The target is energy transducer TonB from a Thermoanaerobaculia bacterium, possibly a single domain of it, and the binder is an antibody Fv, numbered straight along each chain.

Target: MARRMKIEGTVELSLLVDETGKVLDVRLDKGVQQNVGINEAATQAARTAKFNPATKDGVRVKMWYRLTIPFRL
Starting binder, heavy then light chain: VH: QVQLVQSGAEVKKPGSSVKVSCKASGGTFSFYVISWVRQAPGQGLEWMGGIILISGYTNYAQKFQGRVTITADESTSTAYMELSSLRSEDTAVYYCARSPLINPLRSALDVWGQGTMVTVSS VL: QSVLTQPPSVSGAPGQRVTISCTGGNSNIGAGNSIHWYQQLPGAAPKLLIYGEDERPSGVPDRFSGSQSGTSASLAITGLQADDEADYYCQSSDSSGLFFFFGGGTQLTVL

The predicted pose of the binder on its target:
């Protein structure tokens, strides 16, 4: 029963986002053990997503970001 | 350019429920949180809860736990907030607003809906 | 978790500088969680004014600035204009980034 066996997990990804907001690389830093498909789906979604690029002194730069996705399994 | 467009104003009787919609357009839906924030007349902003769109994970402020349900439909890019057992003090403007999921401790509610007035009267 | 405290009102004359404080606790501001600021003009939805402690979104003039130190944050408005008359809210999250909370709001009057 989901309430009694409240199953929650966290997928943590590191994303390398370039100056245009394109994702160049995704690393799975932490996945959920009970459903490997969630880890793969989150990783693939992140690879195809676009994010606001980081800036330094007003100039867009390439940067690693952390993305933390909680799930209820 | 992302916009959040909410459903129209509602007049409700005490004890009933209201469901407000929030449709996102002009951007990616998946890697955002949609929050619901209300404001009673002459009062401040009150965060009610939110939903992480890619996972469906919801969080609710303790005050609203048990009365509020937040959902989303990715196929229509629409989030919903349902508040049950309405009382007169639930009379407020209800806003949806989004925040990026990435870097959550530095993320802000960067786009707001226009607000939905809900009036609860006998 | 601590409630964010703002003064209920502040006032200033055109051209002057005003500051609006936001005081939290060790579990939010004191832990390094960013404070965000919103402007709400009469009859309007709130609008993001300052995020990530001190960043301005595109379109926000540089006479609005934010700062954060210890358990407090501050919004500064220089060159005060009549159109700045609004309510201002600070906002932060808990340590998880999943729960949000607002300050009580500050009504700015331009005299």
């Amino acid at each position: 029963m989901a309430r009694r066996m409240k199953i929650e997990g966290t997928v943590e990804l590191s994303l390398l986002v370039d100056e245009t907001g394109k994702v160049l690389d995704v690393r799975l830093d932490k996945g959920v053990q009970q459903n490997v498909g969630i880890n793969e789906a989150a990783t693939q979604a992140a690879r195809t997503a676009k994010f606001n690029p980081a800036t330094k002194d007003g100039v867009r730069v390439k940067m690693w970001y952390r993305l933390t996705i909680p799930f209820r399994l | 350019q992302v916009q959040l467009v909410q459903s129209g104003a509602e007049v409700k009787k005490p004890g009933s429920s209201v469901k407000v919609s929030c449709k996102a357009s002009g951007g990616t839906f998946s890697f955002y949180v949609i929050s619901w924030v209300r404001q009673a007349p002459g009062q401040g902003l009150e965060w009610m809860g939110g939903i992480i769109l890619i996972s469906g994970y919801t969080n609710y402020a303790q005050k609203f736990q048990g009365r509020v349900t937040i959902t989303a439909d990715e196929s229509t890019s629409t989030a919903y907030m349902e508040l049950s057992s309405l009382r007169s003090e639930d009379t407020a403007v209800y806003y949806c607003a989004r925040s990026p999921l990435i870097n959550p401790l530095r993320s802000a509610l960067d786009v707001w809906g226009q607000g939905t007035m809900v009036t609860v009267s006998s | 978790q601590s409630v964010l405290t703002q003064p209920p009102s502040v006032s200033g004359a055109p051209g002057q500088r005003v500051t609006i404080s936001c005081t939290g606790g060790n579990s939010n501001i004191g832990a390094g969680n960013s404070i965000h600021w919103y402007q709400q003009l009469p009859g309007a939805a709130p609008k993001l004014l300052i995020y990530g402690e001190d960043e301005r979104p595109s379109g926000v003039p540089d006479r609005f600035s934010g700062s954060q130190s210890g358990t407090s944050a501050s919004l500064a408005i220089t060159g005060l204009q009549a159109d700045d008359e609004a309510d201002y809210y600070c906002q932060s999250s808990d340590s998880s980034g999943l729960f949000f909370f607002f300050g009580g709001g500050t009504q700015l009057t331009v005299l």

Both the structures and the changes in binding described here are computed; nothing has been measured.

The first candidate makes two swaps: heavy P104N in CDR-H3 and light F99L in CDR-L3. Basically, P104N/F99L pushes predicted binding nowhere. Neither position has a steady contact with the target, before or after, which fits the flat result. Heavy F31 and heavy L101 both pick up packing on the target's I69, but that brings no visible gain. The starting design remains the incumbent.

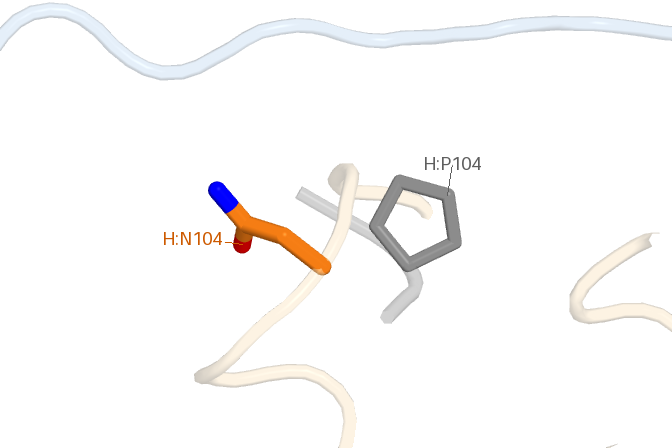
Heavy P104N, with the old side chain in gray and the new one in orange; target residues would be blue, but none is close enough to be drawn. These views use one predicted model apiece and draw its polar contacts as dashes; the description keeps to bonds found in a majority of the models.

The next candidate joins heavy V33T, in CDR-H1, to heavy P104N. With V33T/P104N in place, predicted binding to the target is about the same as for the incumbent. V33 makes no steady contact, and neither does the threonine that replaces it; position 104 is equally idle. Adding a hydroxyl at 33 probably matters little because no target residue is there to notice it. The incumbent stays.

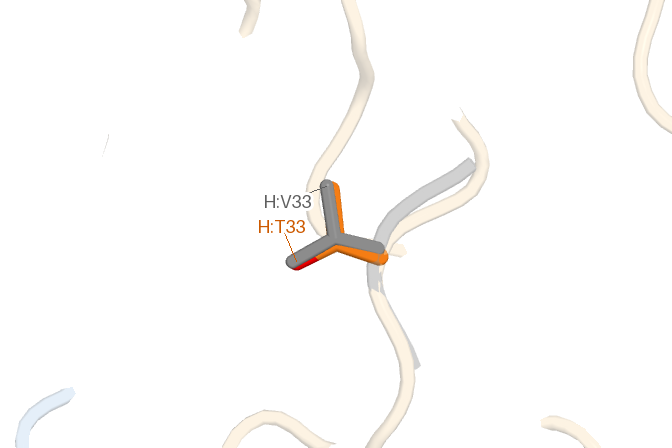
Heavy V33T, old and new side chains overlaid, with no target residue close enough to be drawn.

Now heavy I102M, in CDR-H3, comes with light A31G, in CDR-L1. I102M/A31G may render the binder, relative to the incumbent, equally potent at binding the target, as far as the prediction goes. I102 packs on the target's F51 and Y65; methionine keeps both and adds L15, plausibly because it is also greasy and long enough to reach. Light 31 touches nothing either way. Heavy F31 gains I69, heavy Y57 gains I7 and heavy P104 gains N52, while the backbone of heavy T58 loses its H-bond to R72. The incumbent is unchanged.

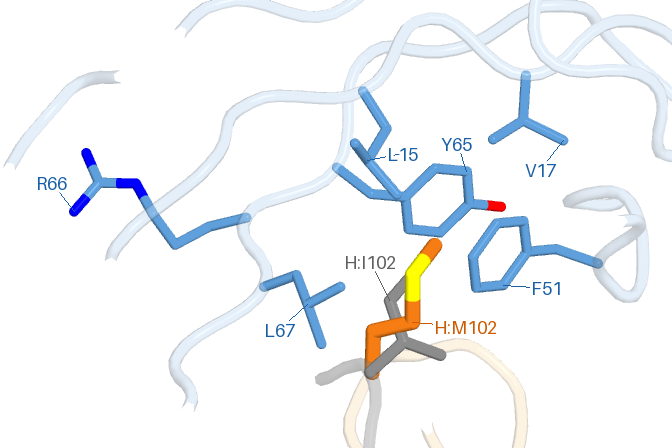
Heavy I102M beside the target's L15, V17, F51, Y65, R66 and L67.

The following candidate carries heavy F31Y, in CDR-H1, and heavy I102T, in CDR-H3. F31Y/I102T — predicted call: far worse. In the incumbent, F31 packs on the target's A45, A46, A49, F51 and L67, and I102 on F51 and Y65. The variant's model is too uncertain to say what replaces those contacts. Both swaps add a hydroxyl to a side chain in greasy surroundings, a likely cost, though the two are not separated. The incumbent stands.

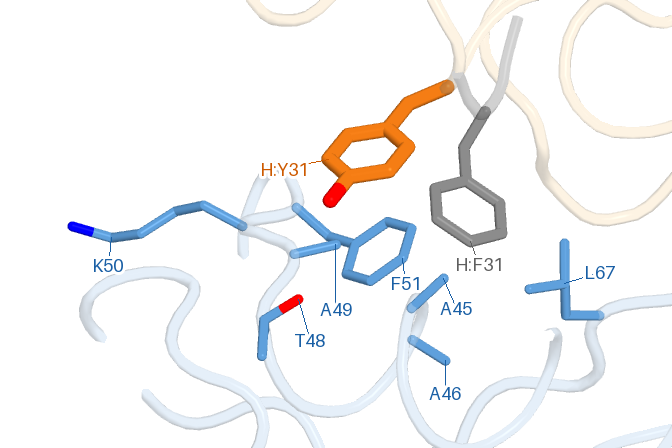
Heavy F31Y, laid onto the earlier design's pose, near the target's A45, A46, T48, A49, K50, F51 and L67.

Two isoleucines become leucines next: heavy I54L in CDR-H2 and heavy I102L in CDR-H3. Scoring I54L/I102L suggests poorer predicted binding to the target. I54 had packed on the target's I69, and I102 on F51 and Y65. Leucine has the same size and greasiness but branches differently, so shape may be what counts here. That is only a guess, since the variant has no reliable modelled contacts to check. The incumbent holds.

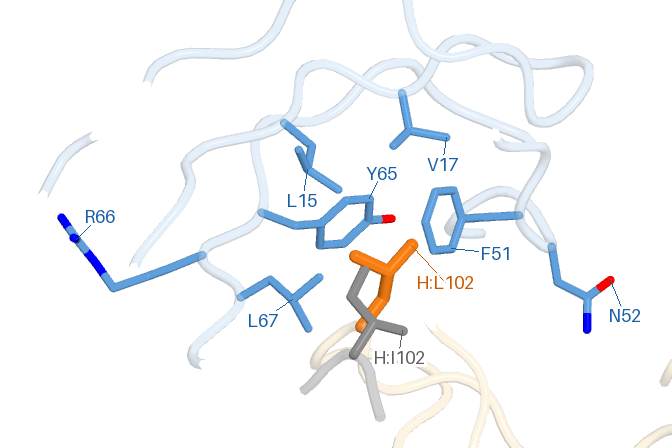
Heavy I102L with the target's L15, V17, F51, N52, Y65, R66 and L67.

Heavy I54V, in CDR-H2, is then tried with heavy L101Y, in CDR-H3. Applied to this binder, I54V/L101Y is predicted to be detrimental to binding the target. I54 sits on the target's I69 and L101 on L67. Valine is a carbon shorter than isoleucine and may fill its space less well; tyrosine is bulkier than leucine and brings a hydroxyl. The new contacts can't be modelled with confidence, so the blame can't be divided. The incumbent stays put.

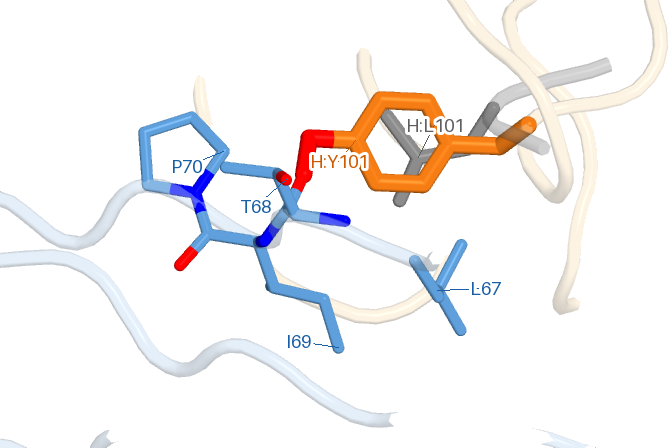
Heavy L101Y next to the target's L67, T68, I69 and P70.

Three neighbors in CDR-H3 change together: heavy L101T, I102F and N103A. Basically, L101T/I102F/N103A pushes predicted binding sharply downward. Between them, the original residues cover the target's L67 (from L101), F51 and Y65 (from I102) and Y65 again (from N103). Threonine is smaller and more polar than leucine, which could cost packing at 101. With three swaps and no dependable pose, it is unclear which one does the most damage. The incumbent is kept.

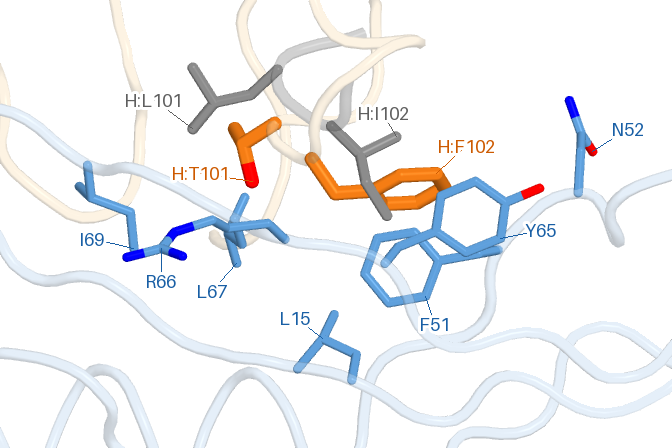
Heavy I102F and L101T near the target's L15, F51, N52, Y65, R66, L67 and I69.

Another triple follows: heavy S55R in CDR-H2, with heavy L101K and I102V in CDR-H3. With S55R/L101K/I102V in place, predicted binding to the target is far weaker than for the incumbent. The side chain of S55 H-bonds to the backbone of the target's P70 and packs on F71; L101 packs on L67, and I102 on F51 and Y65. A lysine charge where leucine met leucine is an obvious suspect, but the variant's own contacts are unresolved and the swaps are inseparable. The incumbent remains.

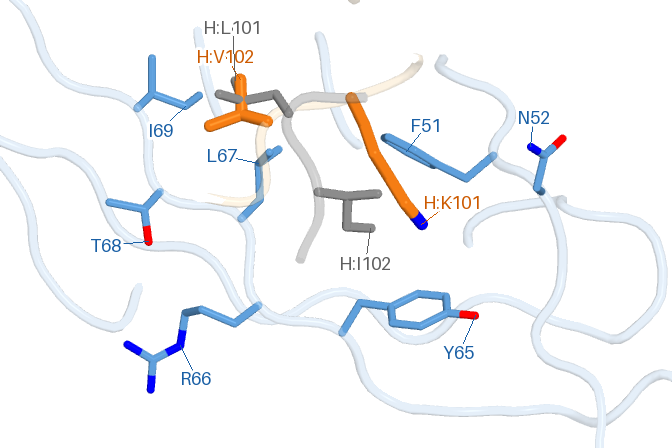
Heavy I102V and L101K, laid onto the earlier design's pose, near the target's F51, N52, Y65, R66, L67, T68 and I69.

This candidate brings heavy T28E and F31I, both in CDR-H1, plus light F99L. T28E/F31I/F99L may render the binder, relative to the incumbent, more potent at binding the target, again by prediction. T28 was idle; E28 packs on the target's A45 and A49 and H-bonds to T48. I31 keeps A45, A46 and L67, gives up A49 and F51, and gains A42 and I69. Light 99 still has no steady contact. Nearby, the side chain of heavy Y32 now H-bonds to the backbone of K50, heavy I54 reaches A41, and heavy P100 packs on F51. A polar partner for T48 is a plausible help, but the credit is shared. All three swaps are carried forward in the new incumbent.

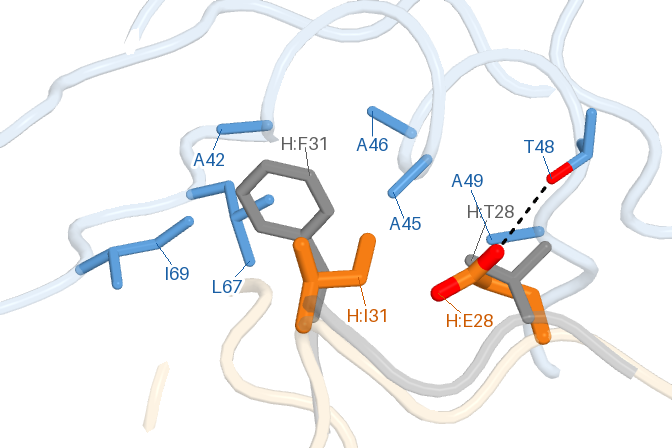
Heavy F31I and T28E near the target's A42, A45, A46, T48, A49, L67 and I69.

Heavy P104N returns, now beside heavy L105G, both in CDR-H3. P104N/L105G — predicted call: better. Neither residue has a steady contact before or after, so nothing at these positions directly explains the gain. What changes is next door: heavy L101 drops its packing on the target's L67 and forms a backbone-to-backbone H-bond with T68, while heavy N103 packs on R66. Glycine's flexibility may let the loop settle differently. P104N was neutral in two earlier pairings, but on a different background, so L105G can't claim the gain alone. Both swaps join the incumbent.

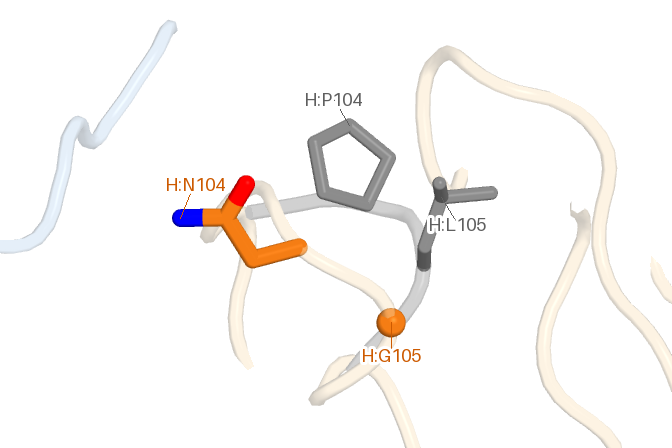
Heavy P104N and L105G, with no target residue close enough to be drawn.

Heavy I102A, in CDR-H3, is paired with light Y51F, a framework position. Scoring I102A/Y51F suggests far poorer predicted binding to the target. I102 now packs on the target's F51, Y65 and L67; alanine only grazes R66 and L67, as expected of so small a side chain. On the light chain, phenylalanine keeps the packing on the target's N52 but loses the side chain H-bond to the backbone of P53. Heavy I31 also lets go of A42, and the L101 backbone H-bond with T68 disappears. The swaps aren't isolated, and the incumbent stays.

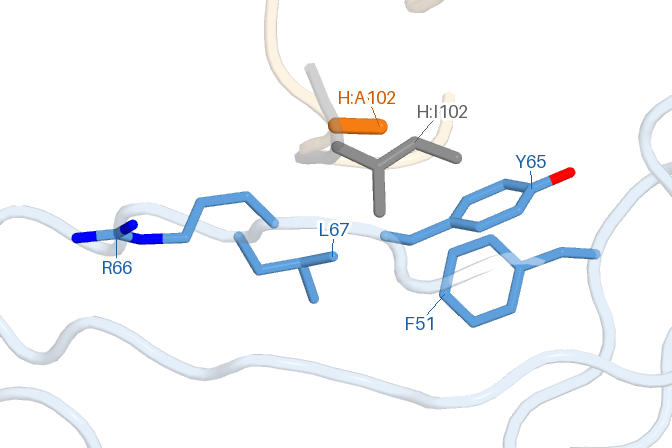
Heavy I102A near the target's F51, Y65, R66 and L67.

Next come heavy Y57F, in CDR-H2, and heavy L101G, in CDR-H3. Applied to this binder, Y57F/L101G is predicted to be detrimental to binding the target. F57 still packs on the target's P70 and R72, and even adds F71. G101 keeps the backbone H-bond with T68 but, having no side chain, loses the packing on I69. That loss is the clearest one in the model, though it doesn't rule out a cost from removing the tyrosine hydroxyl. The incumbent is untouched.

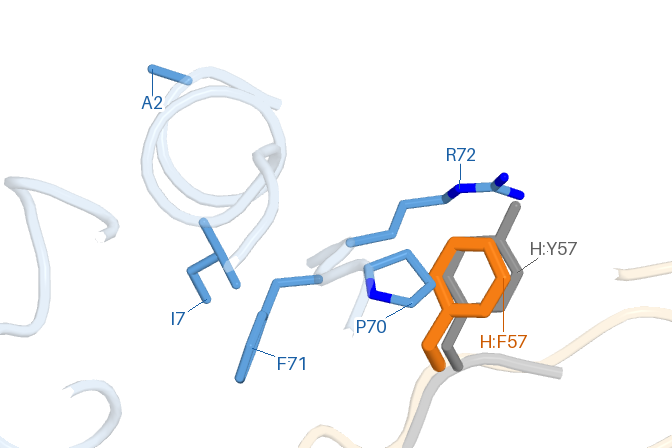
Heavy Y57F near the target's A2, I7, P70, F71 and R72.

Heavy Y32R, in CDR-H1, is combined with heavy R98N, at the base of CDR-H3. Basically, Y32R/R98N pushes predicted binding far downward. Y32 packs on the target's A49 and its side chain H-bonds to the backbone of K50. Arginine manages only a glancing touch on K50, and two positive charges side by side are unlikely to be welcome. R98 merely brushed K50, and N98 makes no steady contact. Contacts are lost farther off as well, including heavy I31 with A42. The incumbent survives.

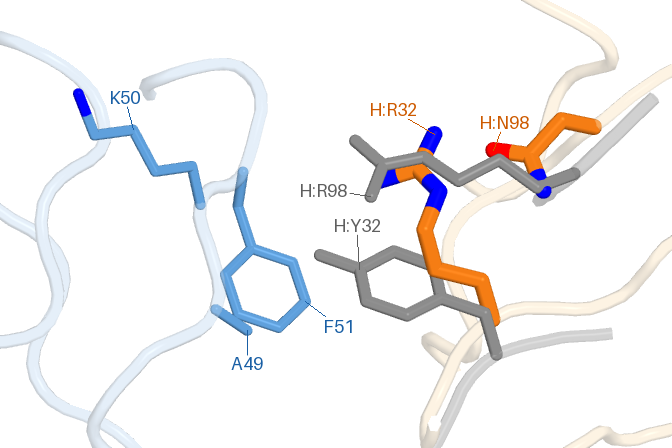
Heavy Y32R and R98N near the target's A49, K50 and F51.

Three heavy swaps arrive together: E28D in CDR-H1, and G56A and Y57H in CDR-H2. With E28D/G56A/Y57H in place, predicted binding to the target is far weaker than for the incumbent. Aspartate, one carbon shorter than glutamate, just brushes the target's A45 and T48 where E28 had packed and H-bonded. H57 keeps P70 but loses R72. A56 lightly meets R72, and heavy N103 gains an H-bond to T68, neither of which rescues the design. The shorter acid is a reasonable suspect, not a proven one. The incumbent stays.

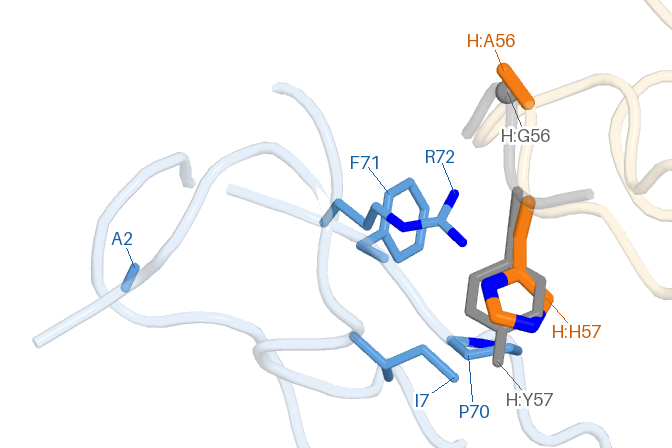
Heavy Y57H and G56A near the target's A2, I7, P70, F71 and R72.

Heavy E28S and I31F alter CDR-H1 together. E28S/I31F may render the binder, relative to the incumbent, far less potent at binding the target, according to the prediction. S28 only skims the target's A49, and the H-bond to T48 is gone, plausibly because serine is too short. F31 packs on the same five residues as I31 did: A42, A45, A46, L67 and I69. Its contact list therefore shows no fault, but its larger ring may still disturb the surroundings, where heavy Y32 loses A49, I54 loses A41 and P100 loses F51. The incumbent is retained.

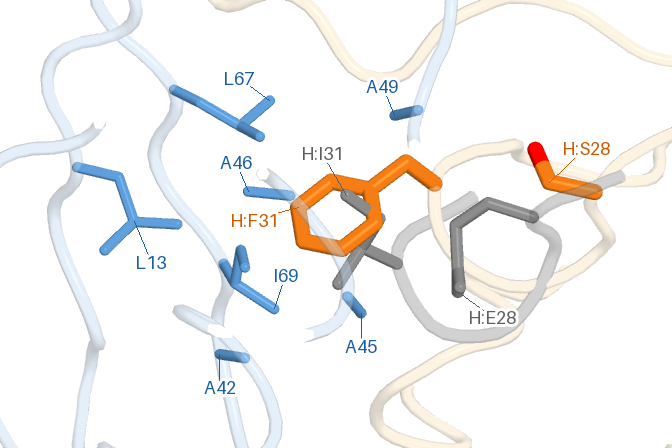
Heavy I31F and E28S near the target's L13, A42, A45, A46, A49, L67 and I69.

Heavy L101Y comes back, this time with light L98F in CDR-L3. L101Y/L98F — predicted call: far worse. Y101 looks busy on paper: it packs on the target's T68, I69 and P70, and its side chain H-bonds to the backbone of T68. Light L98 had only skimmed P70, and F98 makes no steady contact. Meanwhile heavy I31 loses A42 and N103 loses R66. Tyrosine's bulk may push neighbors aside, but the contacts alone don't account for so large a drop. The incumbent stays.

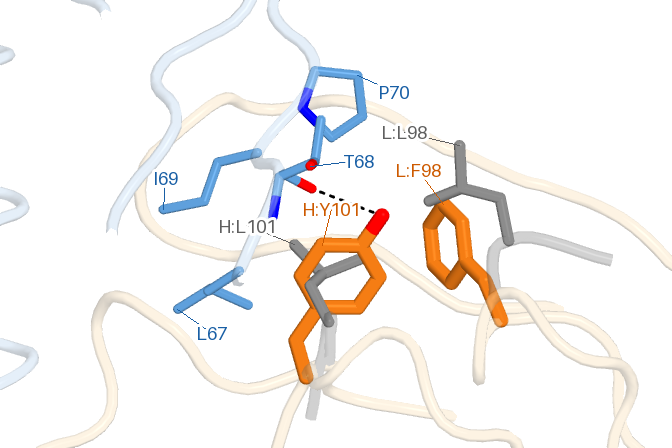
Heavy L101Y and light L98F near the target's L67, T68, I69 and P70.

Heavy S107G, late in CDR-H3, is paired with light S96D, in CDR-L3. Scoring S107G/S96D suggests better predicted binding to the target. Light S96 was idle; D96 forms a salt bridge with the target's R4, a natural match of opposite charges. Heavy 107 has no steady contact either way. The binder also shifts in its modelled pose: heavy Y32 trades A49 for F51, and heavy Y57 loses R72 but packs on M5 and H-bonds to its backbone through the side chain. The L101 backbone H-bond with T68 is lost. The salt bridge is the likeliest help, though S107G may contribute. Both swaps enter the incumbent.

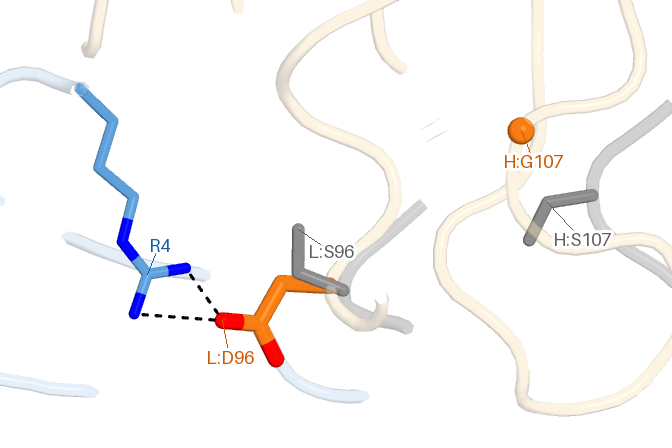
Light S96D and heavy S107G, with the target's R4.

Light E55D, in CDR-L2, is tried with light L98P, in CDR-L3. Applied to this binder, E55D/L98P is predicted to be strongly detrimental to binding the target. D55 actually does more locally than E55, packing on and H-bonding to the target's T55. P98, however, loses the packing on P70 that L98 provided, perhaps because proline is smaller and more rigid. Heavy N59 also loses its packing on R4 and its side chain H-bond to the backbone of M5. The local gain at 55 evidently doesn't compensate, and the incumbent is kept.

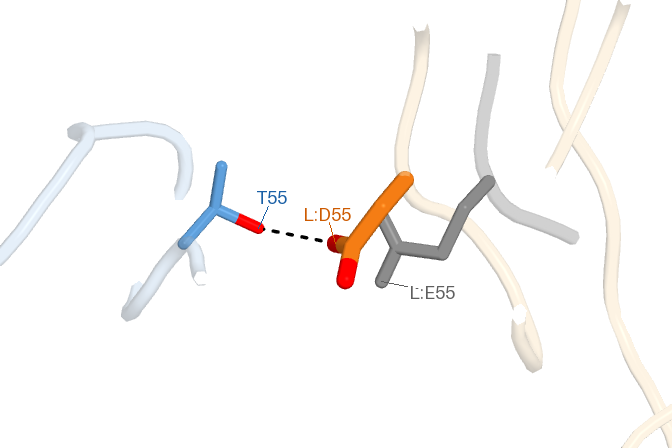
Light E55D beside the target's T55.

That leaves the S107G/S96D design as the overall best, predicted to bind far better than the starting binder. It carries heavy T28E, F31I, P104N, L105G and S107G, with light F99L and S96D.

Best design, heavy then light chain: VH: QVQLVQSGAEVKKPGSSVKVSCKASGGEFSIYVISWVRQAPGQGLEWMGGIILISGYTNYAQKFQGRVTITADESTSTAYMELSSLRSEDTAVYYCARSPLINNGRGALDVWGQGTMVTVSS VL: QSVLTQPPSVSGAPGQRVTISCTGGNSNIGAGNSIHWYQQLPGAAPKLLIYGEDERPSGVPDRFSGSQSGTSASLAITGLQADDEADYYCQSSDSDGLLFFFGGGTQLTVL

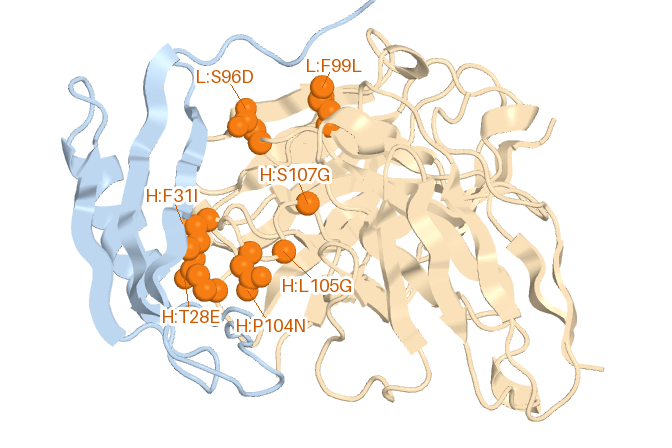
The whole final complex, target in pale blue and binder in pale orange, with the side chains that differ from the start shown as orange spheres.

What the predictions favor is a greasy heavy-chain core with well-placed polar contacts around it. Heavy I31 covers the target's A45, A46, L67 and I69, heavy I54 sits on A41 and A42, heavy L101 on I69, and heavy I102 on F51 and Y65. Keep these aliphatic. At 102, methionine was tolerated, while threonine, leucine, phenylalanine, valine and alanine all appeared in losing combinations. Every replacement tried at 101 lost too, whether polar, charged, aromatic or absent, though always with a partner swap.

Around that core, position 28 favors glutamate, which reaches T48; aspartate and serine lost that H-bond in candidates that fared far worse. Heavy Y32, S55, Y57 and N59 use their side chains to H-bond to the target's backbone at K50, P70 and M5, so they are best left alone. On the light chain, acids suit the target's R4, where D94 and D96 both form salt bridges, and L98 is worth keeping against P70.

Avoid positive charge near K50, and be wary of bulk or polarity at heavy 101. Don't trust a longer contact list by itself: Y101 and light D55 both gained contacts in designs predicted to be far worse. Heavy 104, 105 and 107 touched little when they were changed, yet were part of improved combinations, so the CDR-H3 loop deserves attention beyond its direct contacts. Most swaps were tested in company, so single-swap versions of the best design would be the most useful next check.